Student: The target is an uncharacterized endonuclease from Escherichia coli O157:H7.

Target sequence: DIHGRVVRVLDGDTIEVMDSRKAVRIRLVNIDAPEKKQDYGRWSTDMMKSLVAGKTVTVTYFQRDRYGRMLGQVYAPDGMNVNQFMVRAGAAWVYEQYNTDPVLPVLQNEARQQKRGLWSDADPVPPWIWRHRK

Starting nanobody sequence: QVQLVESGGGVVQPGRSLRLSCAASGFTKRIPFMGWYRQAPGKQRELVARIFPGFDYPNYADSVKGRFTISRDNSKNTMYLQMNSLKPEDTAVYYCAAFTITRNKESKEHWGQGTQVTVSS

Here is the predicted structure of the unmutated complex.
Amino acid sequence: DIHGRVVRVLDGDTIEVMDSRKAVRIRLVNIDAPEKKQDYGRWSTDMMKSLVAGKTVTVTYFQRDRYGRMLGQVYAPDGMNVNQFMVRAGAAWVYEQYNTDPVLPVLQNEARQQKRGLWSDADPVPPWIWRHRK
Amino acid sequence: QVQLVESGGGVVQPGRSLRLSCAASGFTKRIPFMGWYRQAPGKQRELVARIFPGFDYPNYADSVKGRFTISRDNSKNTMYLQMNSLKPEDTAVYYCAAFTITRNKESKEHWGQGTQVTVSS
Repeated sequence: DIHGRVVRVLDGDTIEVMDSRKAVRIRLVNIDAPEKKQDYGRWSTDMMKSLVAGKTVTVTYFQRDRYGRMLGQVYAPDGMNVNQFMVRAGAAWVYEQYNTDPVLPVLQNEARQQKRGLWSDADPVPPWIWRHRK
Repeated sequence: QVQLVESGGGVVQPGRSLRLSCAASGFTKRIPFMGWYRQAPGKQRELVARIFPGFDYPNYADSVKGRFTISRDNSKNTMYLQMNSLKPEDTAVYYCAAFTITRNKESKEHWGQGTQVTVSS
């Protein structure tokens, strides 16, 4: 596990955590936040900042993807699962096709039914679609 | 017109209690995030406590854990900060804050004007 202070929040699914003497970029596994210039992107980023910025977090389940990014589950100091909270709040999507956390789809459905965050839009565009919108 | 109005500040002796209130008006949608911040003279503004309305998950700065309690009355759209066992170090201007989503789907911060809390013997 990594136990370290969050030194930067890049967007709603990517943070940098100090691991000893080196900042490590962590991508939150199983979720995909709106891109910064996408609708709800800045809001998603601000939500992540409100949860973890400047705090010491625990990162578990860190694997590398095919691009070398460190993937992980992030826990706030009080044990709250940040990956799950972002989905529950409507601040990120579940990558359903590759998802390994069976709780996330339930939380996404809750957020959708309650029209939280990005789900307040009738036709929200997933980030993986937005990235290819040409 | 969106407004946040704090009240309940004052001058108290160490060990006493105060209850701050934040009345929110003009919000048409659920507020995803609300919190109390404070700024002591010569210091940067810091988070004291936060809630995510609709979730049972309050969070506190380490310096106030066990002494302060944040809560919300959804029927009045009012947030409270119960401050027990006050210390001189708690002296600050206390601000209520809320984050919302604009019509352009961007984040917007809303801040009150602040209420002074002074703890001195």

All structures and changes in binding discussed here are predictions, not measurements.

What does R30S+F33Y+F99L+E106S do, numbering each chain sequentially?

Tutor: Predicted affinity rises sharply. In the binder's CDR3, Phe99 has no stable contact, whereas Leu99 rests against the target's helical Trp43, Asp46 and Met47. Ser30 removes a positive charge near target Arg116, Tyr33 keeps its predecessor's contact with target Ser50, and Ser106 largely lets go of target Arg42, which binder Ser107 picks up. Better packing and less repulsion may both help, but no substitution can be credited alone. This variant becomes the baseline.

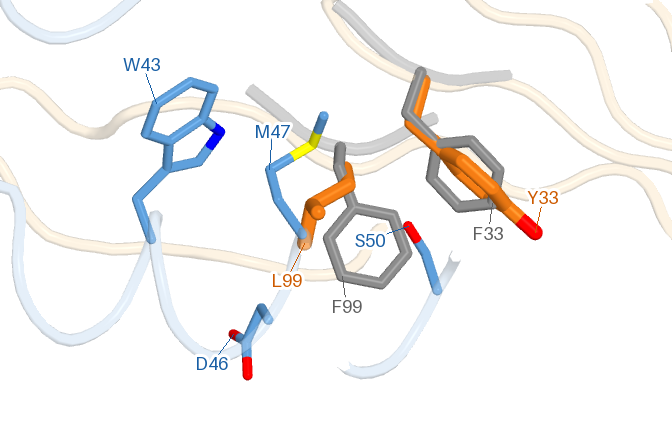
F99L and F33Y beside target Trp43, Asp46, Met47 and Ser50, with old side chains gray, new ones orange and target residues blue. Dashes in these pictures mark polar contacts in a single prediction; the discussion ignores those that don't recur across predictions.

Student: What about F55N in CDR2?

Tutor: Predicted affinity falls. The binder's Phe55 lies against target Phe85, Arg88, Ala89 and Arg116, while Asn55 makes no lasting contact. A small polar amide probably cannot replace a ring on this patch, where even the arginines offer nonpolar stems. Phe55 stays.

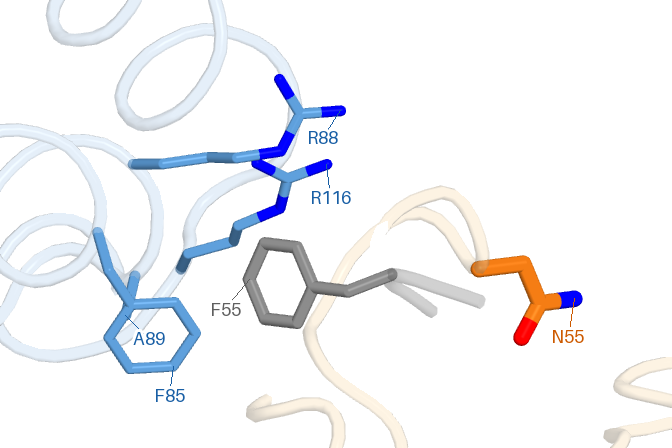
F55N with target Phe85, Arg88, Ala89 and Arg116.

Student: And F52Y, in the same loop?

Tutor: Predicted affinity is higher. Binder Tyr52 keeps the phenylalanine's contacts with target Met47, Leu51 and Phe85, and now also meets target Ser50, hydrogen bonding to its side chain and backbone. The added hydroxyl seems to find a partner without costing the ring its place. Nearby, binder Asn59 switches its hydrogen bond from target Asp78 to Lys55. Tyr52 joins the baseline.

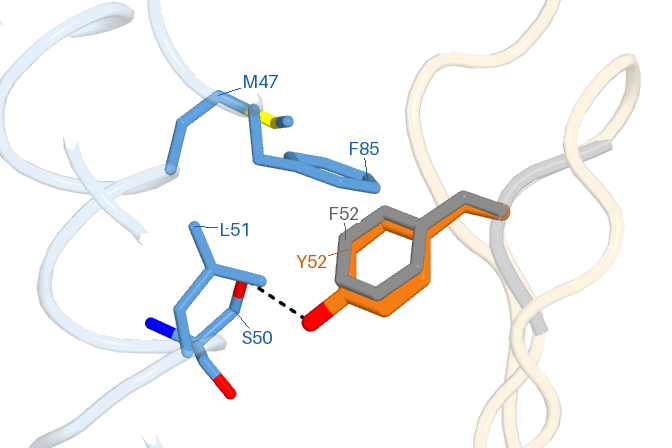
F52Y among target Met47, Ser50, Leu51 and Phe85.

Student: How does I101L in CDR3 fare?

Tutor: Predicted affinity is essentially unchanged. Both isomers sit against target Tyr40, Trp43 and Gly117, although binder Leu99 loses its contacts with target Trp43 and Asp46. Moving the side chain's branch brings no evident advantage in this setting, so the baseline keeps Ile101.

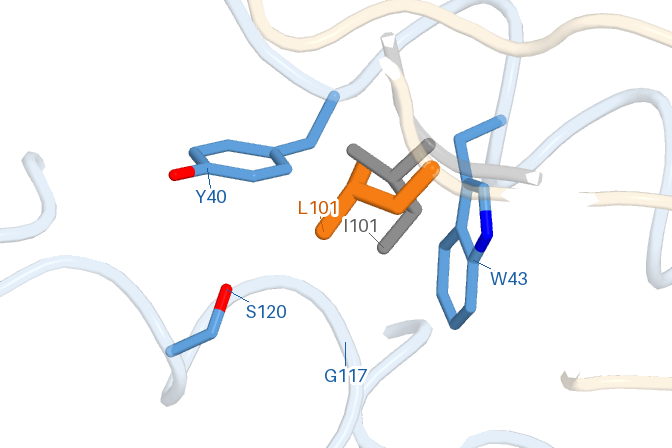
I101L with target Tyr40, Trp43, Gly117 and Ser120.

Student: What happens with S106W?

Tutor: Predicted affinity falls steeply. Binder Ser106 only grazes target Arg42 and Trp43, and with tryptophan there the complex cannot be modelled reliably. The large indole may not fit beside the target helix, but there are no trustworthy new contacts to confirm that. Ser106 remains.

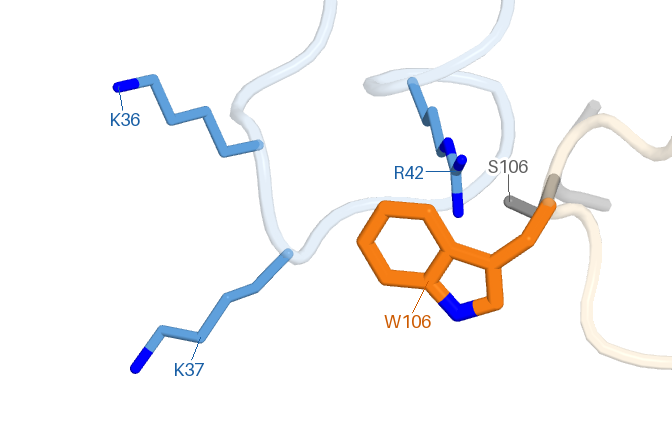
S106W near target Lys36, Lys37 and Arg42.

Student: And next door, K105Y?

Tutor: This variant has far lower predicted affinity. Binder Lys105 forms salt bridges with target Asp39 and Asp121, lies along Asp39 and Tyr40, and shares a backbone hydrogen bond with Tyr40. The tyrosine variant has no dependable placement on the target. Losing the positive charge between acidic loop residues is a plausible cause, perhaps compounded by the ring's bulk. The baseline stands.

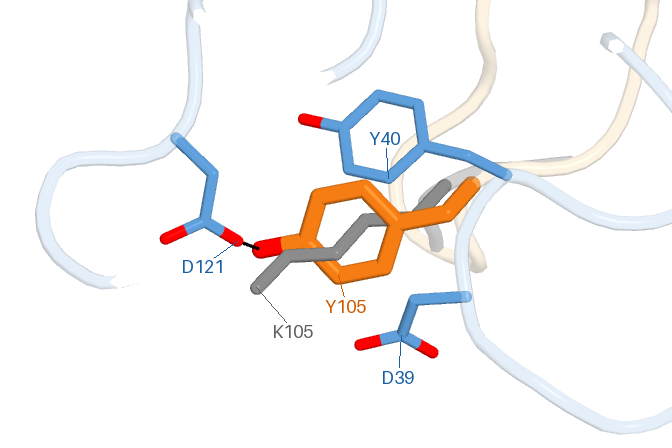
K105Y with target Asp39, Tyr40 and Asp121.

Student: What comes of Y52V+K105N+S106W+S107R?

Tutor: There is a large fall in predicted affinity. The binder gives up Tyr52's ring and hydroxyl, Lys105's charge, and the Ser107 side chain beside target Asp46, and its position on the target becomes uncertain. S106W is damaging by itself, but the others' shares cannot be separated here. None is kept.

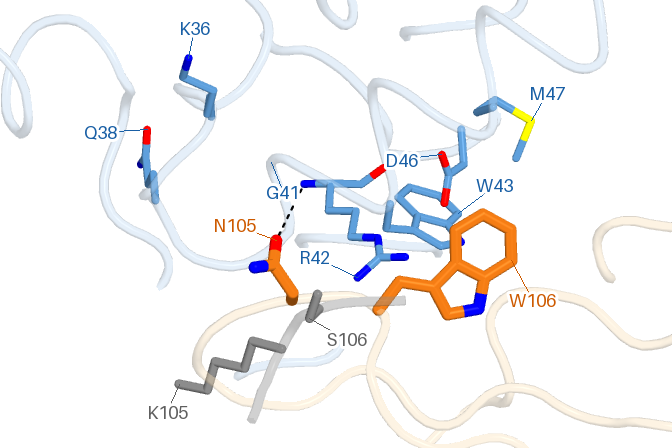
K105N and S106W near target Lys36, Gln38, Arg42, Trp43 and Asp46.

Student: What does T100A do?

Tutor: Predicted affinity is probably lower. Binder Thr100 only brushes target Trp43, and Ala100 has no consistent partner on the target, so the contacts explain little. Threonine might help shape CDR3, and it stays in the baseline.

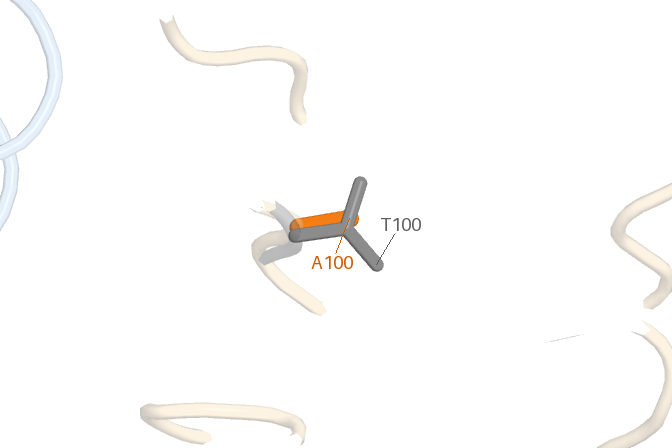
T100A, with no target residue near enough to be drawn.

Student: Back in CDR2, how about Y57V?

Tutor: Predicted affinity falls. Binder Tyr57 hydrogen bonds to target Asp78 and leans on Asp78, Met80 and Phe85, whereas Val57 hardly reaches Asp78. Valine is hydrophobic, but it lacks the hydroxyl and seems too short to span this patch. The variant is set aside.

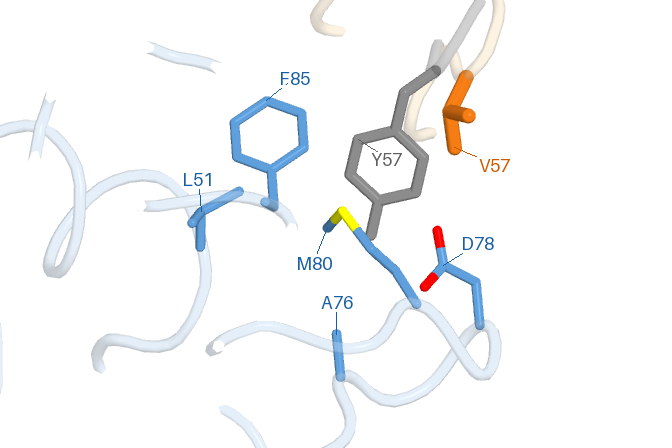
Y57V with target Leu51, Ala76, Asp78, Met80 and Phe85.

Student: And Y57K?

Tutor: Here too, predicted affinity is lower. A lysine could in principle pair with target Asp78, but binder Lys57 makes only marginal contact with it, and the packing against target Met80 and Phe85 is gone. Together with valine, this suggests that the site prefers a broad ring with a polar tip. Tyr57 is retained.

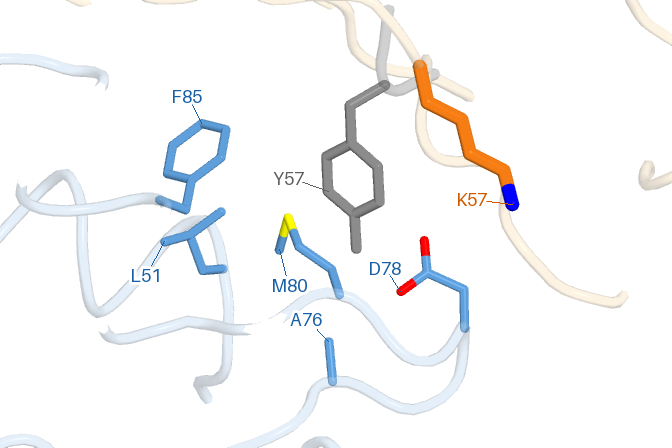
Y57K beside target Leu51, Ala76, Asp78, Met80 and Phe85.

Student: What is the effect of P32M in CDR1?

Tutor: Predicted affinity rises slightly. Binder Pro32 contacts target Trp43 and Met47, and the longer, flexible Met32 reaches Asp46 as well. Meanwhile, binder Tyr33 loses target Met47 and binder Leu99 loses target Trp43, a trade that may explain why the gain is small. Met32 is carried forward.

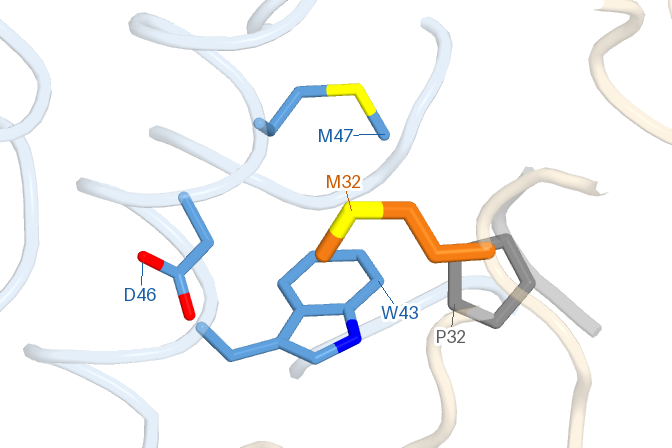
P32M with target Trp43, Asp46 and Met47.

Student: How does K105G compare with that baseline?

Tutor: Its predicted affinity is lower. Binder Gly105 merely skims target Tyr40 and Trp43. The salt bridges to target Asp39 and Asp121 disappear, as does the backbone hydrogen bond to Tyr40, which suggests that a side chain here also helps seat the loop. Lys105 stays.

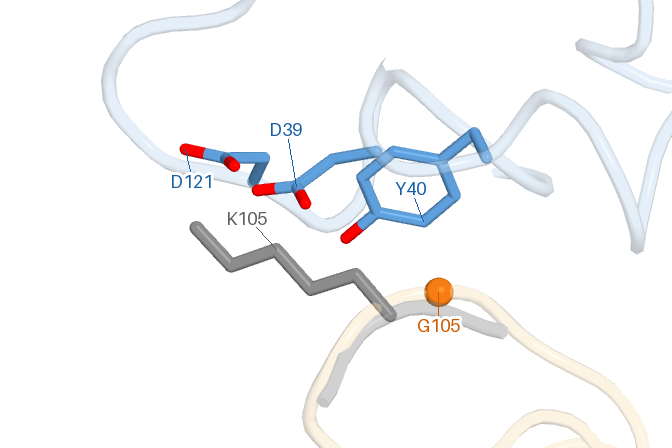
K105G beside target Asp39, Tyr40 and Asp121.

Student: And K105M?

Tutor: Predicted affinity falls a long way. Binder Met105 preserves the packing against target Asp39 and Tyr40 and the backbone hydrogen bond, but cannot form salt bridges. That points to charge as the important feature, consistent with the tyrosine and glycine variants. The contacts do not clearly explain why methionine fares worse than glycine. The baseline is unchanged.

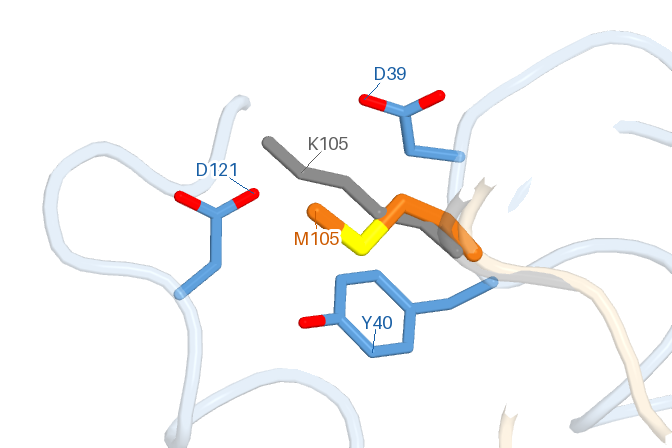
K105M with target Asp39, Tyr40 and Asp121.

Student: What does F55V give?

Tutor: Slightly lower predicted affinity. Binder Val55 still touches target Phe85, Arg88, Ala89 and Arg116, and the backbone of binder Gly54 gains a hydrogen bond to target Arg116. However, binder Lys29 comes near the similarly charged target Lys115. A small hydrophobic side chain apparently serves this patch better than asparagine, though less well than Phe55, which remains.

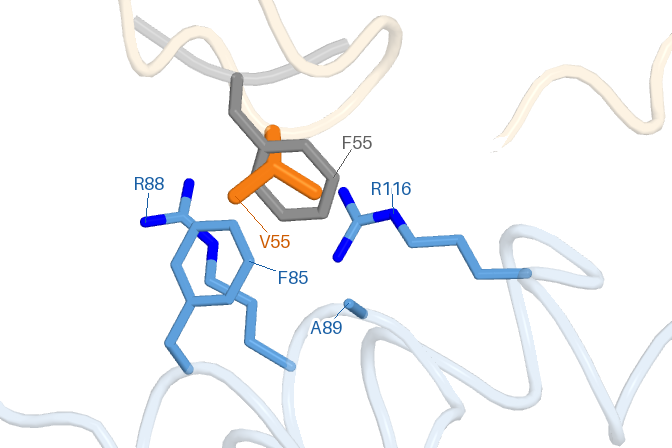
F55V beside target Phe85, Arg88, Ala89 and Arg116.

Student: What about I101L on the current baseline?

Tutor: This time predicted affinity rises. Binder Leu101 keeps the isoleucine's contacts with target Tyr40 and Trp43 and drops Gly117, which does not explain the gain. The baseline differs from the earlier attempt only by Met32, which also touches target Trp43, so the two binder residues may fit around that ring together. A neutral substitution can become useful once its surroundings change. Leu101 enters the baseline.

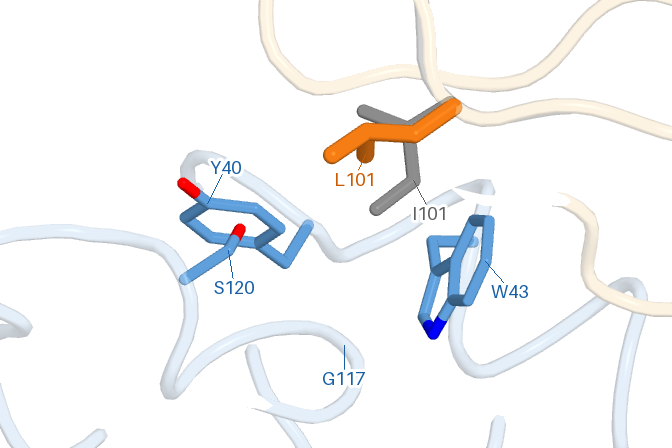
I101L beside target Tyr40, Trp43, Gly117 and Ser120.

Student: How does N104R turn out?

Tutor: Predicted affinity stays about level. Binder Asn104 and Arg104 both have only glancing contact with target Asp39. No salt bridge forms, so simply putting a positive charge near an acid appears insufficient. Asn104 is kept.

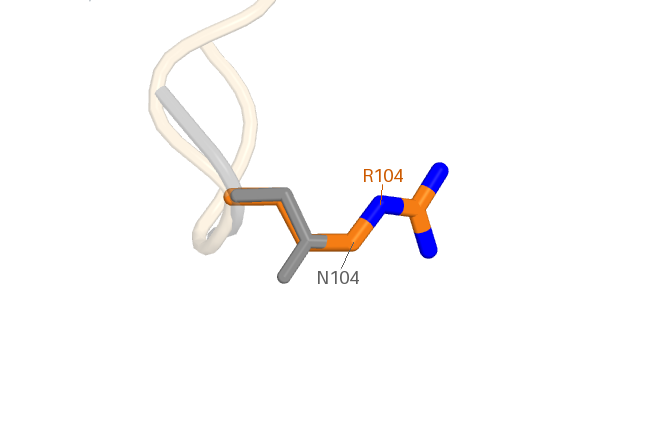
N104R, with no target residue close enough to appear.

Student: And S107W?

Tutor: Predicted affinity is much lower. Binder Ser107 touches target Trp43 and hydrogen bonds to Asp46. Trp107 also bonds to Asp46, but lies against target Arg42 and Asp46 instead of Trp43. Elsewhere, binder Leu99 loses target Asp46, and binder Tyr57 loses its hydrogen bond to target Asp78. The bulk may shift the wider interface, and Ser107 stays.

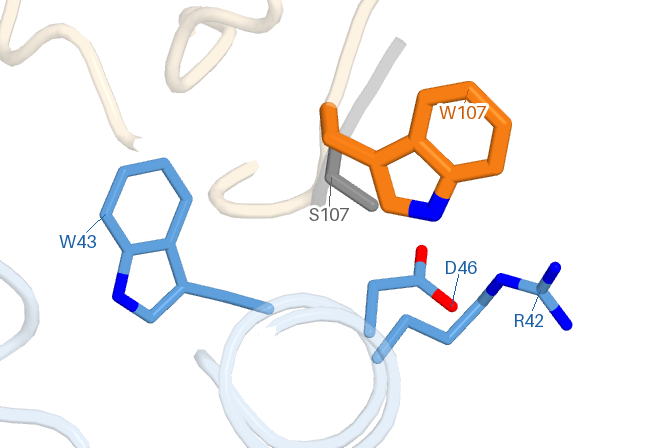
S107W with target Arg42, Trp43 and Asp46.

Student: What happens with F55R?

Tutor: Predicted affinity falls sharply. Binder Arg55 gains a salt bridge to target Glu110, but loses the ring's packing against target Phe85, Ala89 and Arg116, keeping only Arg88. It also brings positive charge close to both of those arginines. Repulsion on top of lost packing would explain why it does worse than asparagine or valine. Phe55 is retained.

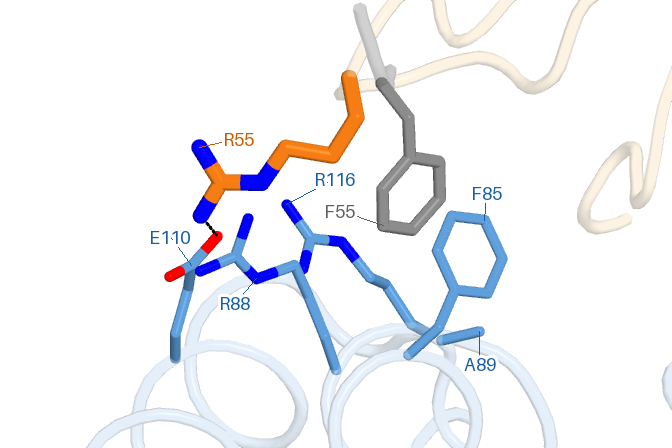
F55R among target Phe85, Arg88, Ala89, Glu110 and Arg116.

Student: Which design is best overall?

Tutor: The one carrying R30S+P32M+F33Y+F52Y+F99L+I101L+E106S. Its predicted affinity is far higher than the starting nanobody's, and its interface is modelled with confidence.

Final sequence: QVQLVESGGGVVQPGRSLRLSCAASGFTKSIMYMGWYRQAPGKQRELVARIYPGFDYPNYADSVKGRFTISRDNSKNTMYLQMNSLKPEDTAVYYCAALTLTRNKSSKEHWGQGTQVTVSS

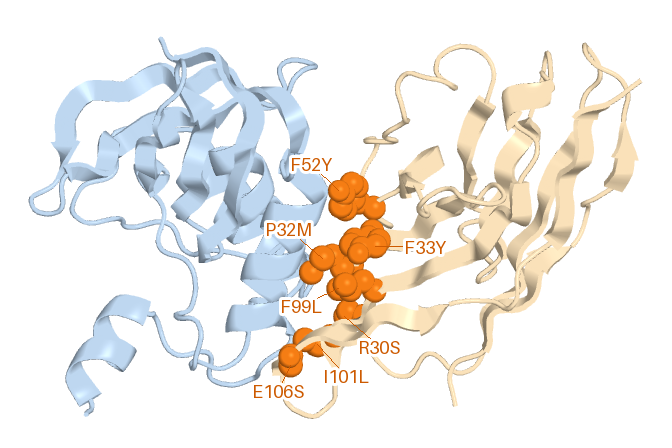
The whole final complex, with the target pale blue, the binder pale orange and side chains that differ from the start as orange spheres.

Student: So what does this target want from a binder?

Tutor: In CDR2, the predictions favor aromatic side chains around target Phe85: Tyr52 with its hydroxyl at target Ser50, Tyr57 reaching target Asp78, and a hydrophobic residue at 55, preferably phenylalanine. Around target Tyr40 and the helix bearing Trp43 and Asp46, they favor nonpolar Met32 and Leu101 together. Binder Leu99 also meets that helix, though its benefit is never isolated. In CDR3, they also favor a positive Lys105 between target Asp39 and Asp121, and small serines at 106 and 107, the latter hydrogen bonding to target Asp46.

They disfavor removing the charge at binder position 105, placing tryptophan at 106 or 107, giving up the ring at 57, or putting a polar side chain at 55, especially a positive one beside the target's arginines.